# A minibinder against a Dyadobacter TlpA family protein

The starting design is a 77-residue minibinder with no reliably modelled position on its target, a TlpA disulfide reductase family protein from Dyadobacter. All structures and changes in binding described here are computed, not measured.

Target: MCRKQYKIFIICAMLIGCYSARAQPVEIKEGNVAPEIRVPNLKGDTIALSSLRGNLVLIDFWASWCAPCMEEQSELKQLYSKYGHLNGNVKGLRIFGVSLDSKKEAWKKAVRKYNLPWAQVSDLKFWTSPVAKDYQIEALPFNVIVDEQGVIIAMNLHGEALNDFVASYLKEK

Starting design: MTIDEKFDKMEKMAKDIDPEDKEAQDYLRKVHRMYKDGIFKEENIKENGEVFKDYVKNKPESKAADHADKFIDVIDE

Here is the predicted structure of the unmutated complex.
């Protein structure tokens, strides 16, 4: 009588087991895959961090109410101008701006005033943002740099240290 | 009241109303620290108070939700 049912059951059990193992919590440290970010841009389109796979990505956590964040934006524009369009794809820098603003108009006004040319998203939840919790953010400015596979390779680099890291990484690629 | 005294009062209120709501207490502590560090400015305090009120009101099982308007009263003093 039928031994094929036993084989099908074993295959299904293995697939279910593998699928369940993917539910592990994500720790924020170098070597781990960065938590997914899937929130709307200013047009209302949901943009996923994972849509930037294949690139070096700087995840920039900022807010319009954060004075040192706003001071940093000109430095990020210079970095993006230098490395954001080098090869048009995987060898270039992408910036993923995540705002911790609570008011859309303040966020929109800051993006326009400072002419921020990269992807900009926000859940408009201030410190109650699930993204802020997932990334264990304690203060701004804060950033995370991920490689082409979304693996964290640096955290909270600013100024010359950030410039040197990006330059060195893209030289090797 | 000075801004620091307002934060001290709100932090004390949050702890007294619901000692187990660590998220509400952590929220106020983080914002107060950012104010002391010059990251968060006095002109943004009313907006932050409204966000905190909405946050507290939407928390299930938090005693602070019943007292959300009291935190705005401290800010407006």
């Amino acid at each position: 009588m039928c031994r094929k049912q036993y084989k099908i059951f074993i295959i299904c059990a293995m697939l279910i087991g593998c699928y369940s193992a993917r539910a592990q919590p994500v720790e924020i440290k170098e070597g781990n895959v960065a938590p997914e970010i899937r929130v709307p841009n200013l047009k209302g389109d949901t943009i996923a961090l994972s849509s930037l796979r294949g690139n070096l990505v700087l995840i920039d956590f900022w807010a319009s109410w954060c004075a040192p964040c706003m001071e940093e934006q000109s430095e990020l524009k210079q970095l993006y101008s230098k490395y954001g369009h080098l090869n048009g794809n995987v060898k270039g820098l992408r910036i993923f701006g995540v705002s911790l603003d609570s008011k859309k108009e303040a966020w929109k006004k800051a993006v326009r005033k400072y002419n921020l040319p990269w992807a900009q998203v926000s859940d408009l939840k201030f410190w109650t943002s699930p993204v802020a919790k997932d990334y264990q953010i304690e203060a701004l400015p804060f950033n995370v740099i991920v490689d082409e596979q979304g693996v964290i390779i640096a955290m909270n680099l600013h100024g010359e240290a950030l410039n040197d890291f990006v330059a060195s990484y893209l030289k090797e690629k | 009241m000075t801004i620091d005294e307002k934060f001290d009062k709100m932090e004390k209120m949050a702890k007294d109303i619901d000692p187990e709501d660590k998220e509400a207490q952590d929220y106020l502590r983080k914002v107060h620290r950012m104010y002391k560090d010059g990251i968060f400015k006095e002109e943004n305090i009313k907006e932050n108070g409204e966000v905190f009120k909405d946050y507290v009101k939407n928390k299930p099982e938090s005693k602070a939700a019943d007292h959300a308007d009291k935190f705005i009263d401290v800010i407006d003093e």

Each mutant is built from and compared with the parent, the best design up to that point. Changes are always in the binder.

## Helices 2 and 3 and the loops

The mutant p.Lys30His + p.Ile39Tyr + p.Tyr55Asp alters helix 2, the following loop and helix 3, none of which has defined contacts yet. Following these changes, predicted binding is reduced. The mutant also lacks a reliable pose, so contacts offer no explanation.

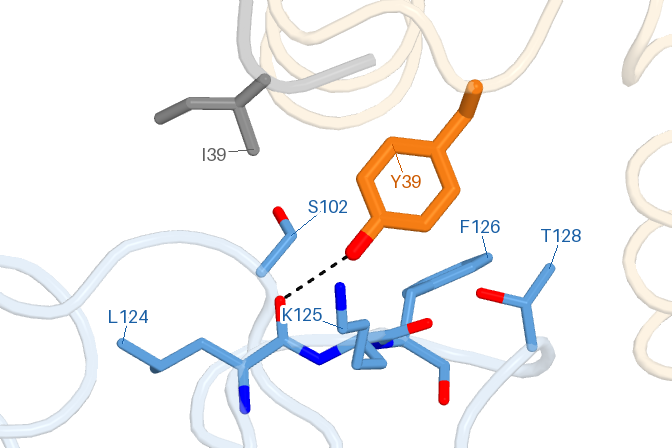
The p.Ile39Tyr site near target Ser102, Lys125 and Phe126, with the old binder laid onto the new pose (old side chain gray, new orange, target blue). Dashes in these pictures mark polar contacts in a single prediction; the text goes by what most predictions agree on, which may be fewer bonds.

The change p.Val31Ala shortens a helix 2 residue with no established partner. Against the parent, it likely wins on binding, and it is carried forward. The binder now adopts a defined pose, although Ala31 makes no consistent contact. The smaller side chain may let the helix settle closer to the target.

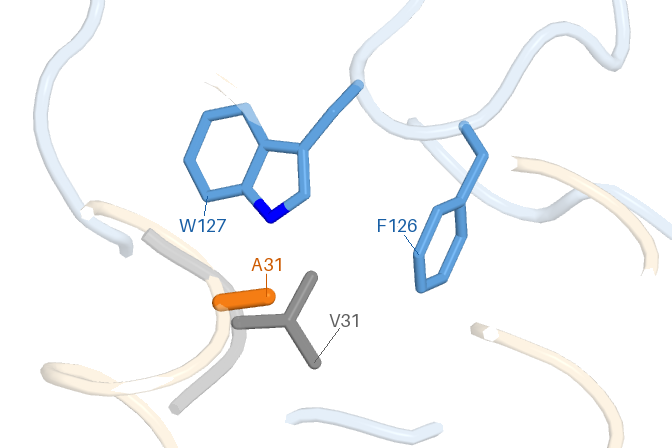
The p.Val31Ala site with target Phe126 and Trp127.

In p.His32Arg + p.Ala68Pro, neither original residue has a persistent target contact. The predicted result is a regression from the parent. The pose becomes uncertain, which the contacts do not explain.

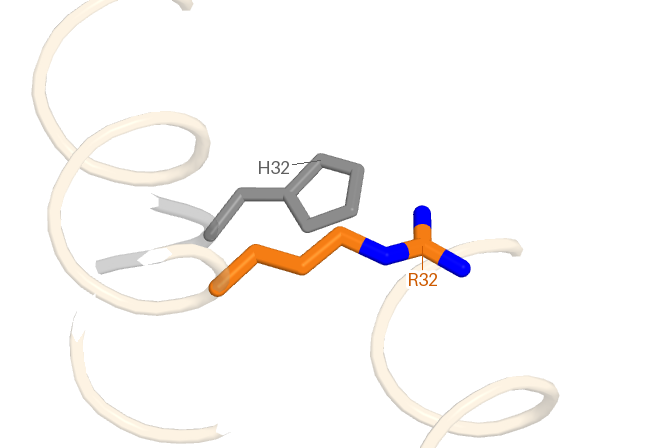
The p.His32Arg site, with no target residue close enough to draw.

## The face against the target's aromatic loops

The change p.Tyr27Trp enlarges a helix 2 ring that lies against target Phe126, Trp127 and Thr128. Following it, modelled binding is weakened. Trp27 keeps the same partners, and binder Asn44 now meets target Trp65. The larger ring reaches nothing new and may fit less comfortably.

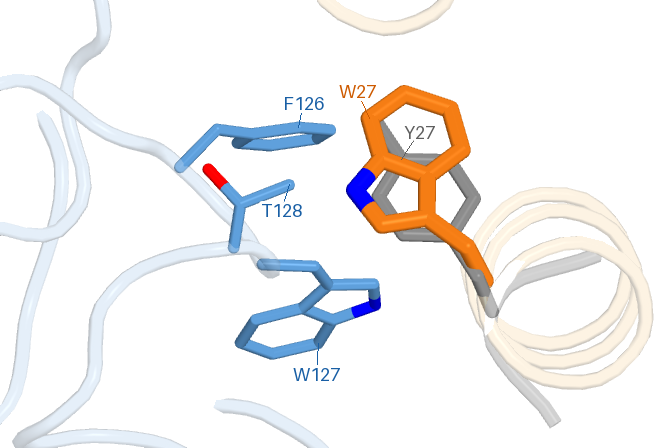
The p.Tyr27Trp site with target Phe126, Trp127 and Thr128.

In helix 3, p.Tyr55Gln removes a ring that rests on target Thr128. Against the parent, it likely loses on binding by a wide margin. No dependable pose remains, suggesting that flexible, polar glutamine cannot replace tyrosine's flat packing surface.

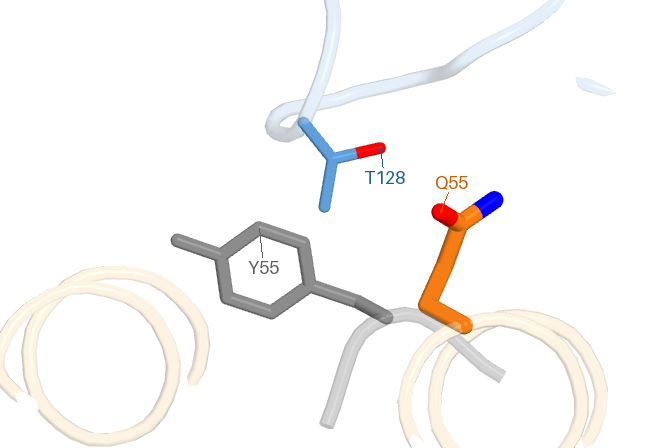
The p.Tyr55Gln site with target Thr128.

The mutant p.Tyr27Leu + p.Phe40Ile + p.Glu47Gln alters three contact residues. Tyr27 lies along target Phe126 to Thr128, and Phe40 touches target Trp65 and Phe126. Glu47 hydrogen-bonds to target Ser102 and leans on target Lys103. The prediction is a step back from the parent. The binder's placement becomes unclear, and the loss cannot be assigned to any one change.

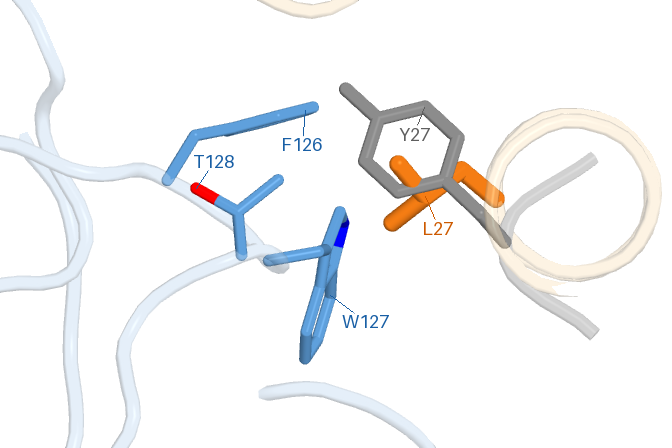
The p.Tyr27Leu site with target Phe126, Trp127 and Thr128.

In p.Ile39Arg + p.Phe40Ile + p.Tyr55Trp, the outgoing Ile39 touches target Cys66 and Pro68, Phe40 meets target Trp65 and Phe126, and Tyr55 covers target Thr128. Following these changes, predicted binding is sharply reduced. The pose is again unresolved. A charge on a nonpolar patch could be responsible, as could either altered packing shape.

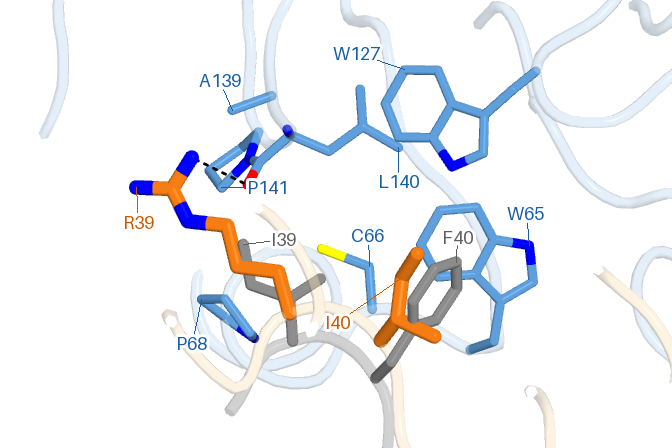
The p.Ile39Arg and p.Phe40Ile sites with target residues including Trp65, Cys66, Pro68 and Leu140.

The change p.Val51Ile adds a methylene group to a helix 3 residue that sits against target Phe126. Compared with the parent, it likely loses on binding. The model no longer places the binder reliably, hinting that there is little spare room here.

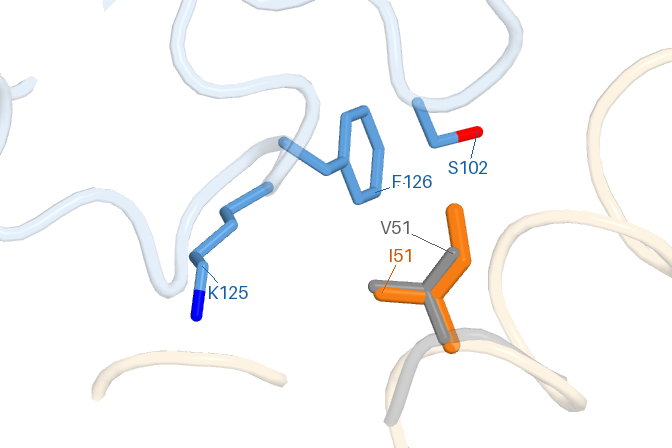
The p.Val51Ile site with target Ser102, Lys125 and Phe126.

The mutant p.Tyr27Gln + p.Phe40Leu + p.Asn48Phe replaces three residues that all touch target Phe126. Tyr27 also reaches target Trp127 and Thr128, and Phe40 target Trp65. The predicted result is an improvement, and this mutant becomes the parent. Gln27 retains only target Thr128, Leu40 keeps both partners, and Phe48 spans target Phe126 and Trp127. Binder Met34, Glu47 and Val51 gain contacts with target Leu140, Ser102 and Lys125, respectively. Supplying the aromatic ring from helix 3 may suit this surface better, though no change is tested alone.

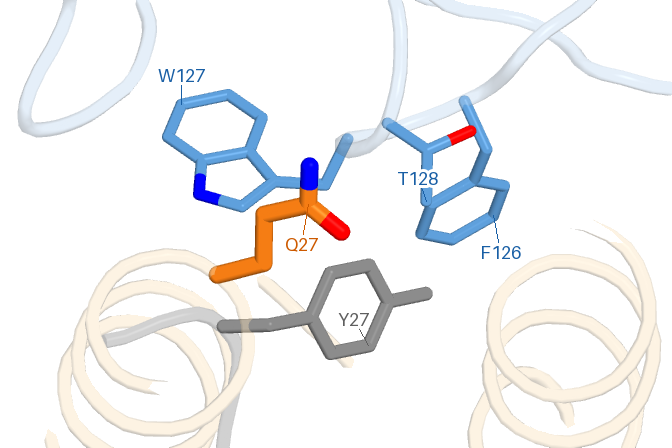
The p.Tyr27Gln site with target Phe126, Trp127 and Thr128.

## The polar rim and neighboring packing

In p.Glu23Ile + p.Leu40Ile, the original Glu23 of helix 2 forms a salt bridge with target Lys133, while Leu40 touches target Trp65 and Phe126. Following these changes, computed binding is greatly reduced. Ile23 has no lasting contact, and Ile40 keeps only target Trp65. Binder Met34 loses target Leu140, and Val51 loses target Lys125 and Thr128. Both the missing charge and isoleucine's branching near the backbone may contribute.

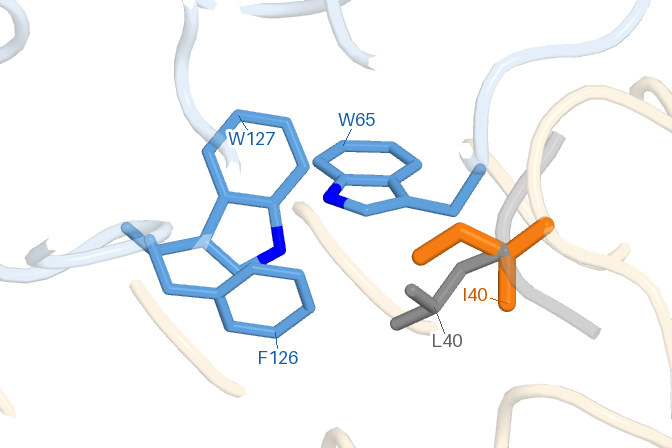
The p.Leu40Ile site with target Trp65, Phe126 and Trp127.

The change p.Glu47Ile replaces a helix 3 residue that hydrogen-bonds to target Ser102 and lies against target Lys103 and Phe126. Against the parent, it likely loses heavily on binding. A well-defined pose disappears. Isoleucine offers neither a hydrogen bond acceptor nor a negative charge near the lysine, which probably matters at this polar edge.

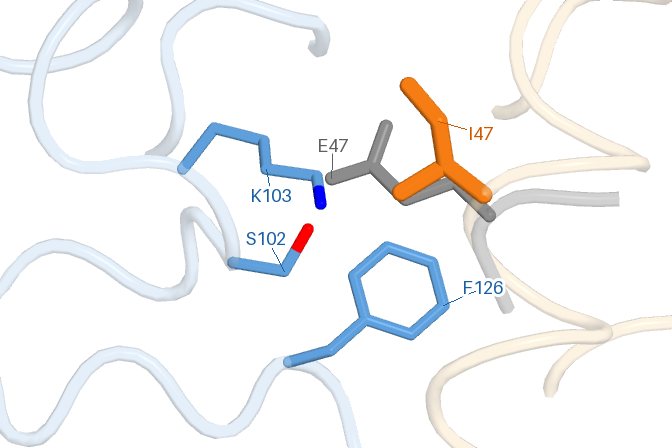
The p.Glu47Ile site with target Ser102, Lys103 and Phe126.

The change p.Glu23Gln neutralizes the residue paired with target Lys133 while preserving its shape. The prediction is a regression from the parent. Gln23 still touches the lysine, but a hydrogen bond replaces the salt bridge, suggesting that the charge itself is useful.

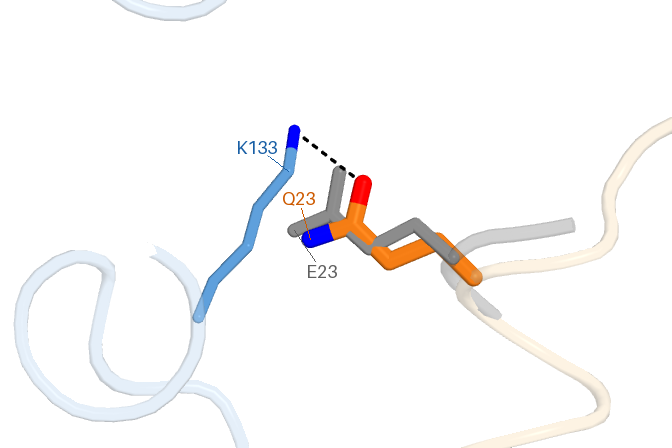
The p.Glu23Gln site with target Lys133.

In p.Val51Trp + p.Tyr55Thr, Val51 starts against target Lys125, Phe126 and Thr128, and Tyr55 against target Thr128. Following these changes, predicted binding is lower. Trp51 spreads over target Ser102 and Phe126 to Thr128, while Thr55 has no regular partner. Binder Ile39 and Lys41 gain hydrogen bonds to the target backbone at Ser64, Trp65 and Ala67, but Glu23 loses target Lys133 and Gln27 loses target Thr128. The binder seems to shift, trading away helix 2 contacts.

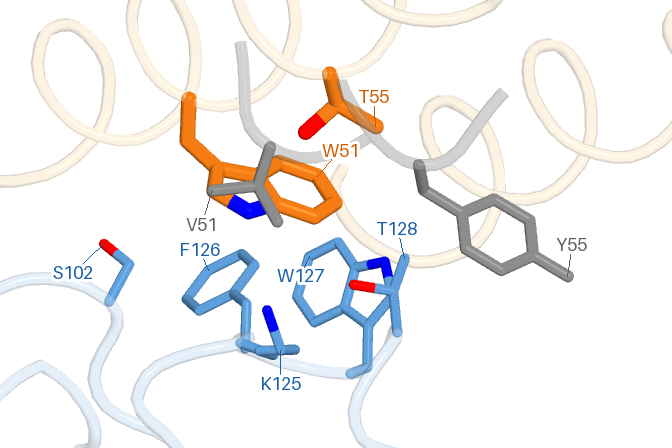
The p.Val51Trp and p.Tyr55Thr sites with target Ser102 and Lys125 to Thr128.

The mutant p.Glu23Ser + p.Arg29Phe replaces two helix 2 residues that form salt bridges, with target Lys133 and Glu138 respectively. Against the parent, it likely loses on binding by a large margin. Neither replacement holds a contact, and binder Val51 loses target Lys125. Binder Arg33 takes up target Glu138, apparently without making up for the two lost charge pairs.

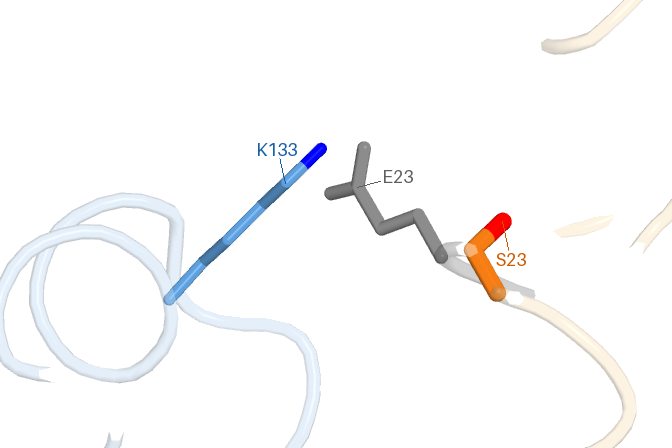
The p.Glu23Ser site with target Lys133.

## Positions away from the contact face

In p.Gly49Leu + p.Ala68Pro, neither Gly49 in helix 3 nor Ala68 in a loop consistently touches the target. The predicted result is a large improvement, and both changes are kept. The new residues also make no regular contact, but binder Gln27 now packs against target Trp127 and gains hydrogen bonds with target Trp127 and Thr128. Binder Lys30 loses its salt bridge to target Glu138, and Met34 loses target Trp65. Replacing glycine may stabilize the helix, and proline may stiffen the loop, but their contributions are not separated.

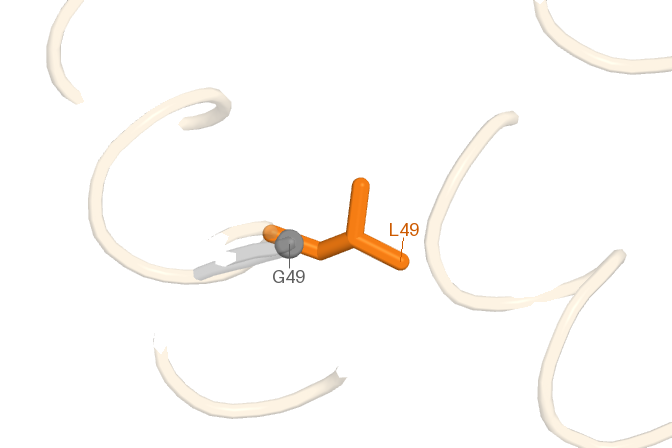
The p.Gly49Leu site, with no target residue close enough to draw.

The mutant p.His32Arg + p.Ala64Leu alters a helix 2 residue and a loop residue, both without stable target contacts. Following these changes, predicted binding is enhanced, and both are retained. Neither new side chain engages the target. Binder Met34 regains target Trp65, while Gln27 loses its hydrogen bond to the target Thr128 backbone, so the benefit is probably indirect. Arg32 and Pro68, unfavorable together earlier, now coexist, suggesting that their effects depend on context.

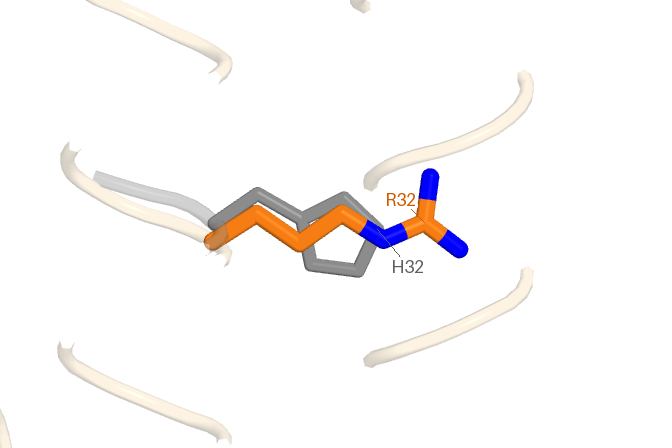
The p.His32Arg site, with no target residue near enough to show.

## The complete interface

This last mutant is the best overall, with a confidently modelled interface and far better predicted binding than the starting design. It carries p.Tyr27Gln + p.Val31Ala + p.His32Arg + p.Phe40Leu + p.Asn48Phe + p.Gly49Leu + p.Ala64Leu + p.Ala68Pro.

Final design: MTIDEKFDKMEKMAKDIDPEDKEAQDQLRKARRMYKDGILKEENIKEFLEVFKDYVKNKPESKLADHPDKFIDVIDE

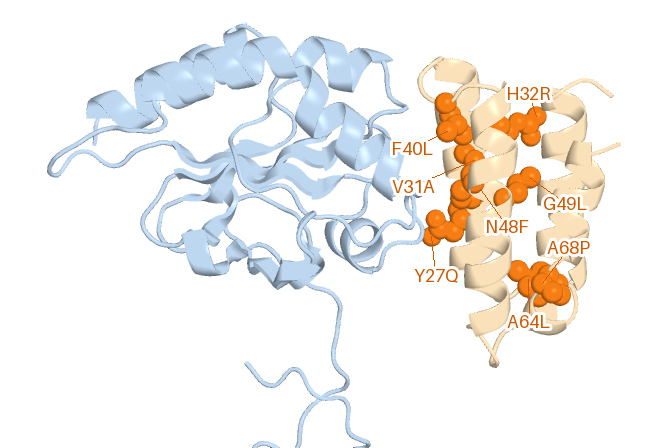
The final complex, with the target pale blue, the binder pale orange and side chains that differ from the start as orange spheres.

The predictions favor close nonpolar packing around target Trp65, Phe126 and Trp127. Binder Met34 and Leu40 touch both tryptophans, small Ala31 now rests on target Trp127, and aromatic Phe48 covers target Phe126 and Trp127. Compact Val51 fits against target Lys125 and Phe126, Tyr55 against target Thr128, and Ile39 against target Cys66 and Leu140.

Around this core, the models favor complementary polar groups. Binder Glu23 pairs with target Lys133, Glu47 lies beside target Lys103, Arg29 and Arg33 pair with target Glu138, and Gln27 hydrogen-bonds to target Trp127. Residues away from the interface, such as Leu49 and Pro68, may help by holding these groups in place.

Single changes argue against neutralizing binder Glu23, making Glu47 hydrophobic, enlarging Val51, or placing tryptophan at position 27 or glutamine at 55. Isoleucine at binder position 40 and arginine at 39 also appear disfavored, though only in combination with other changes.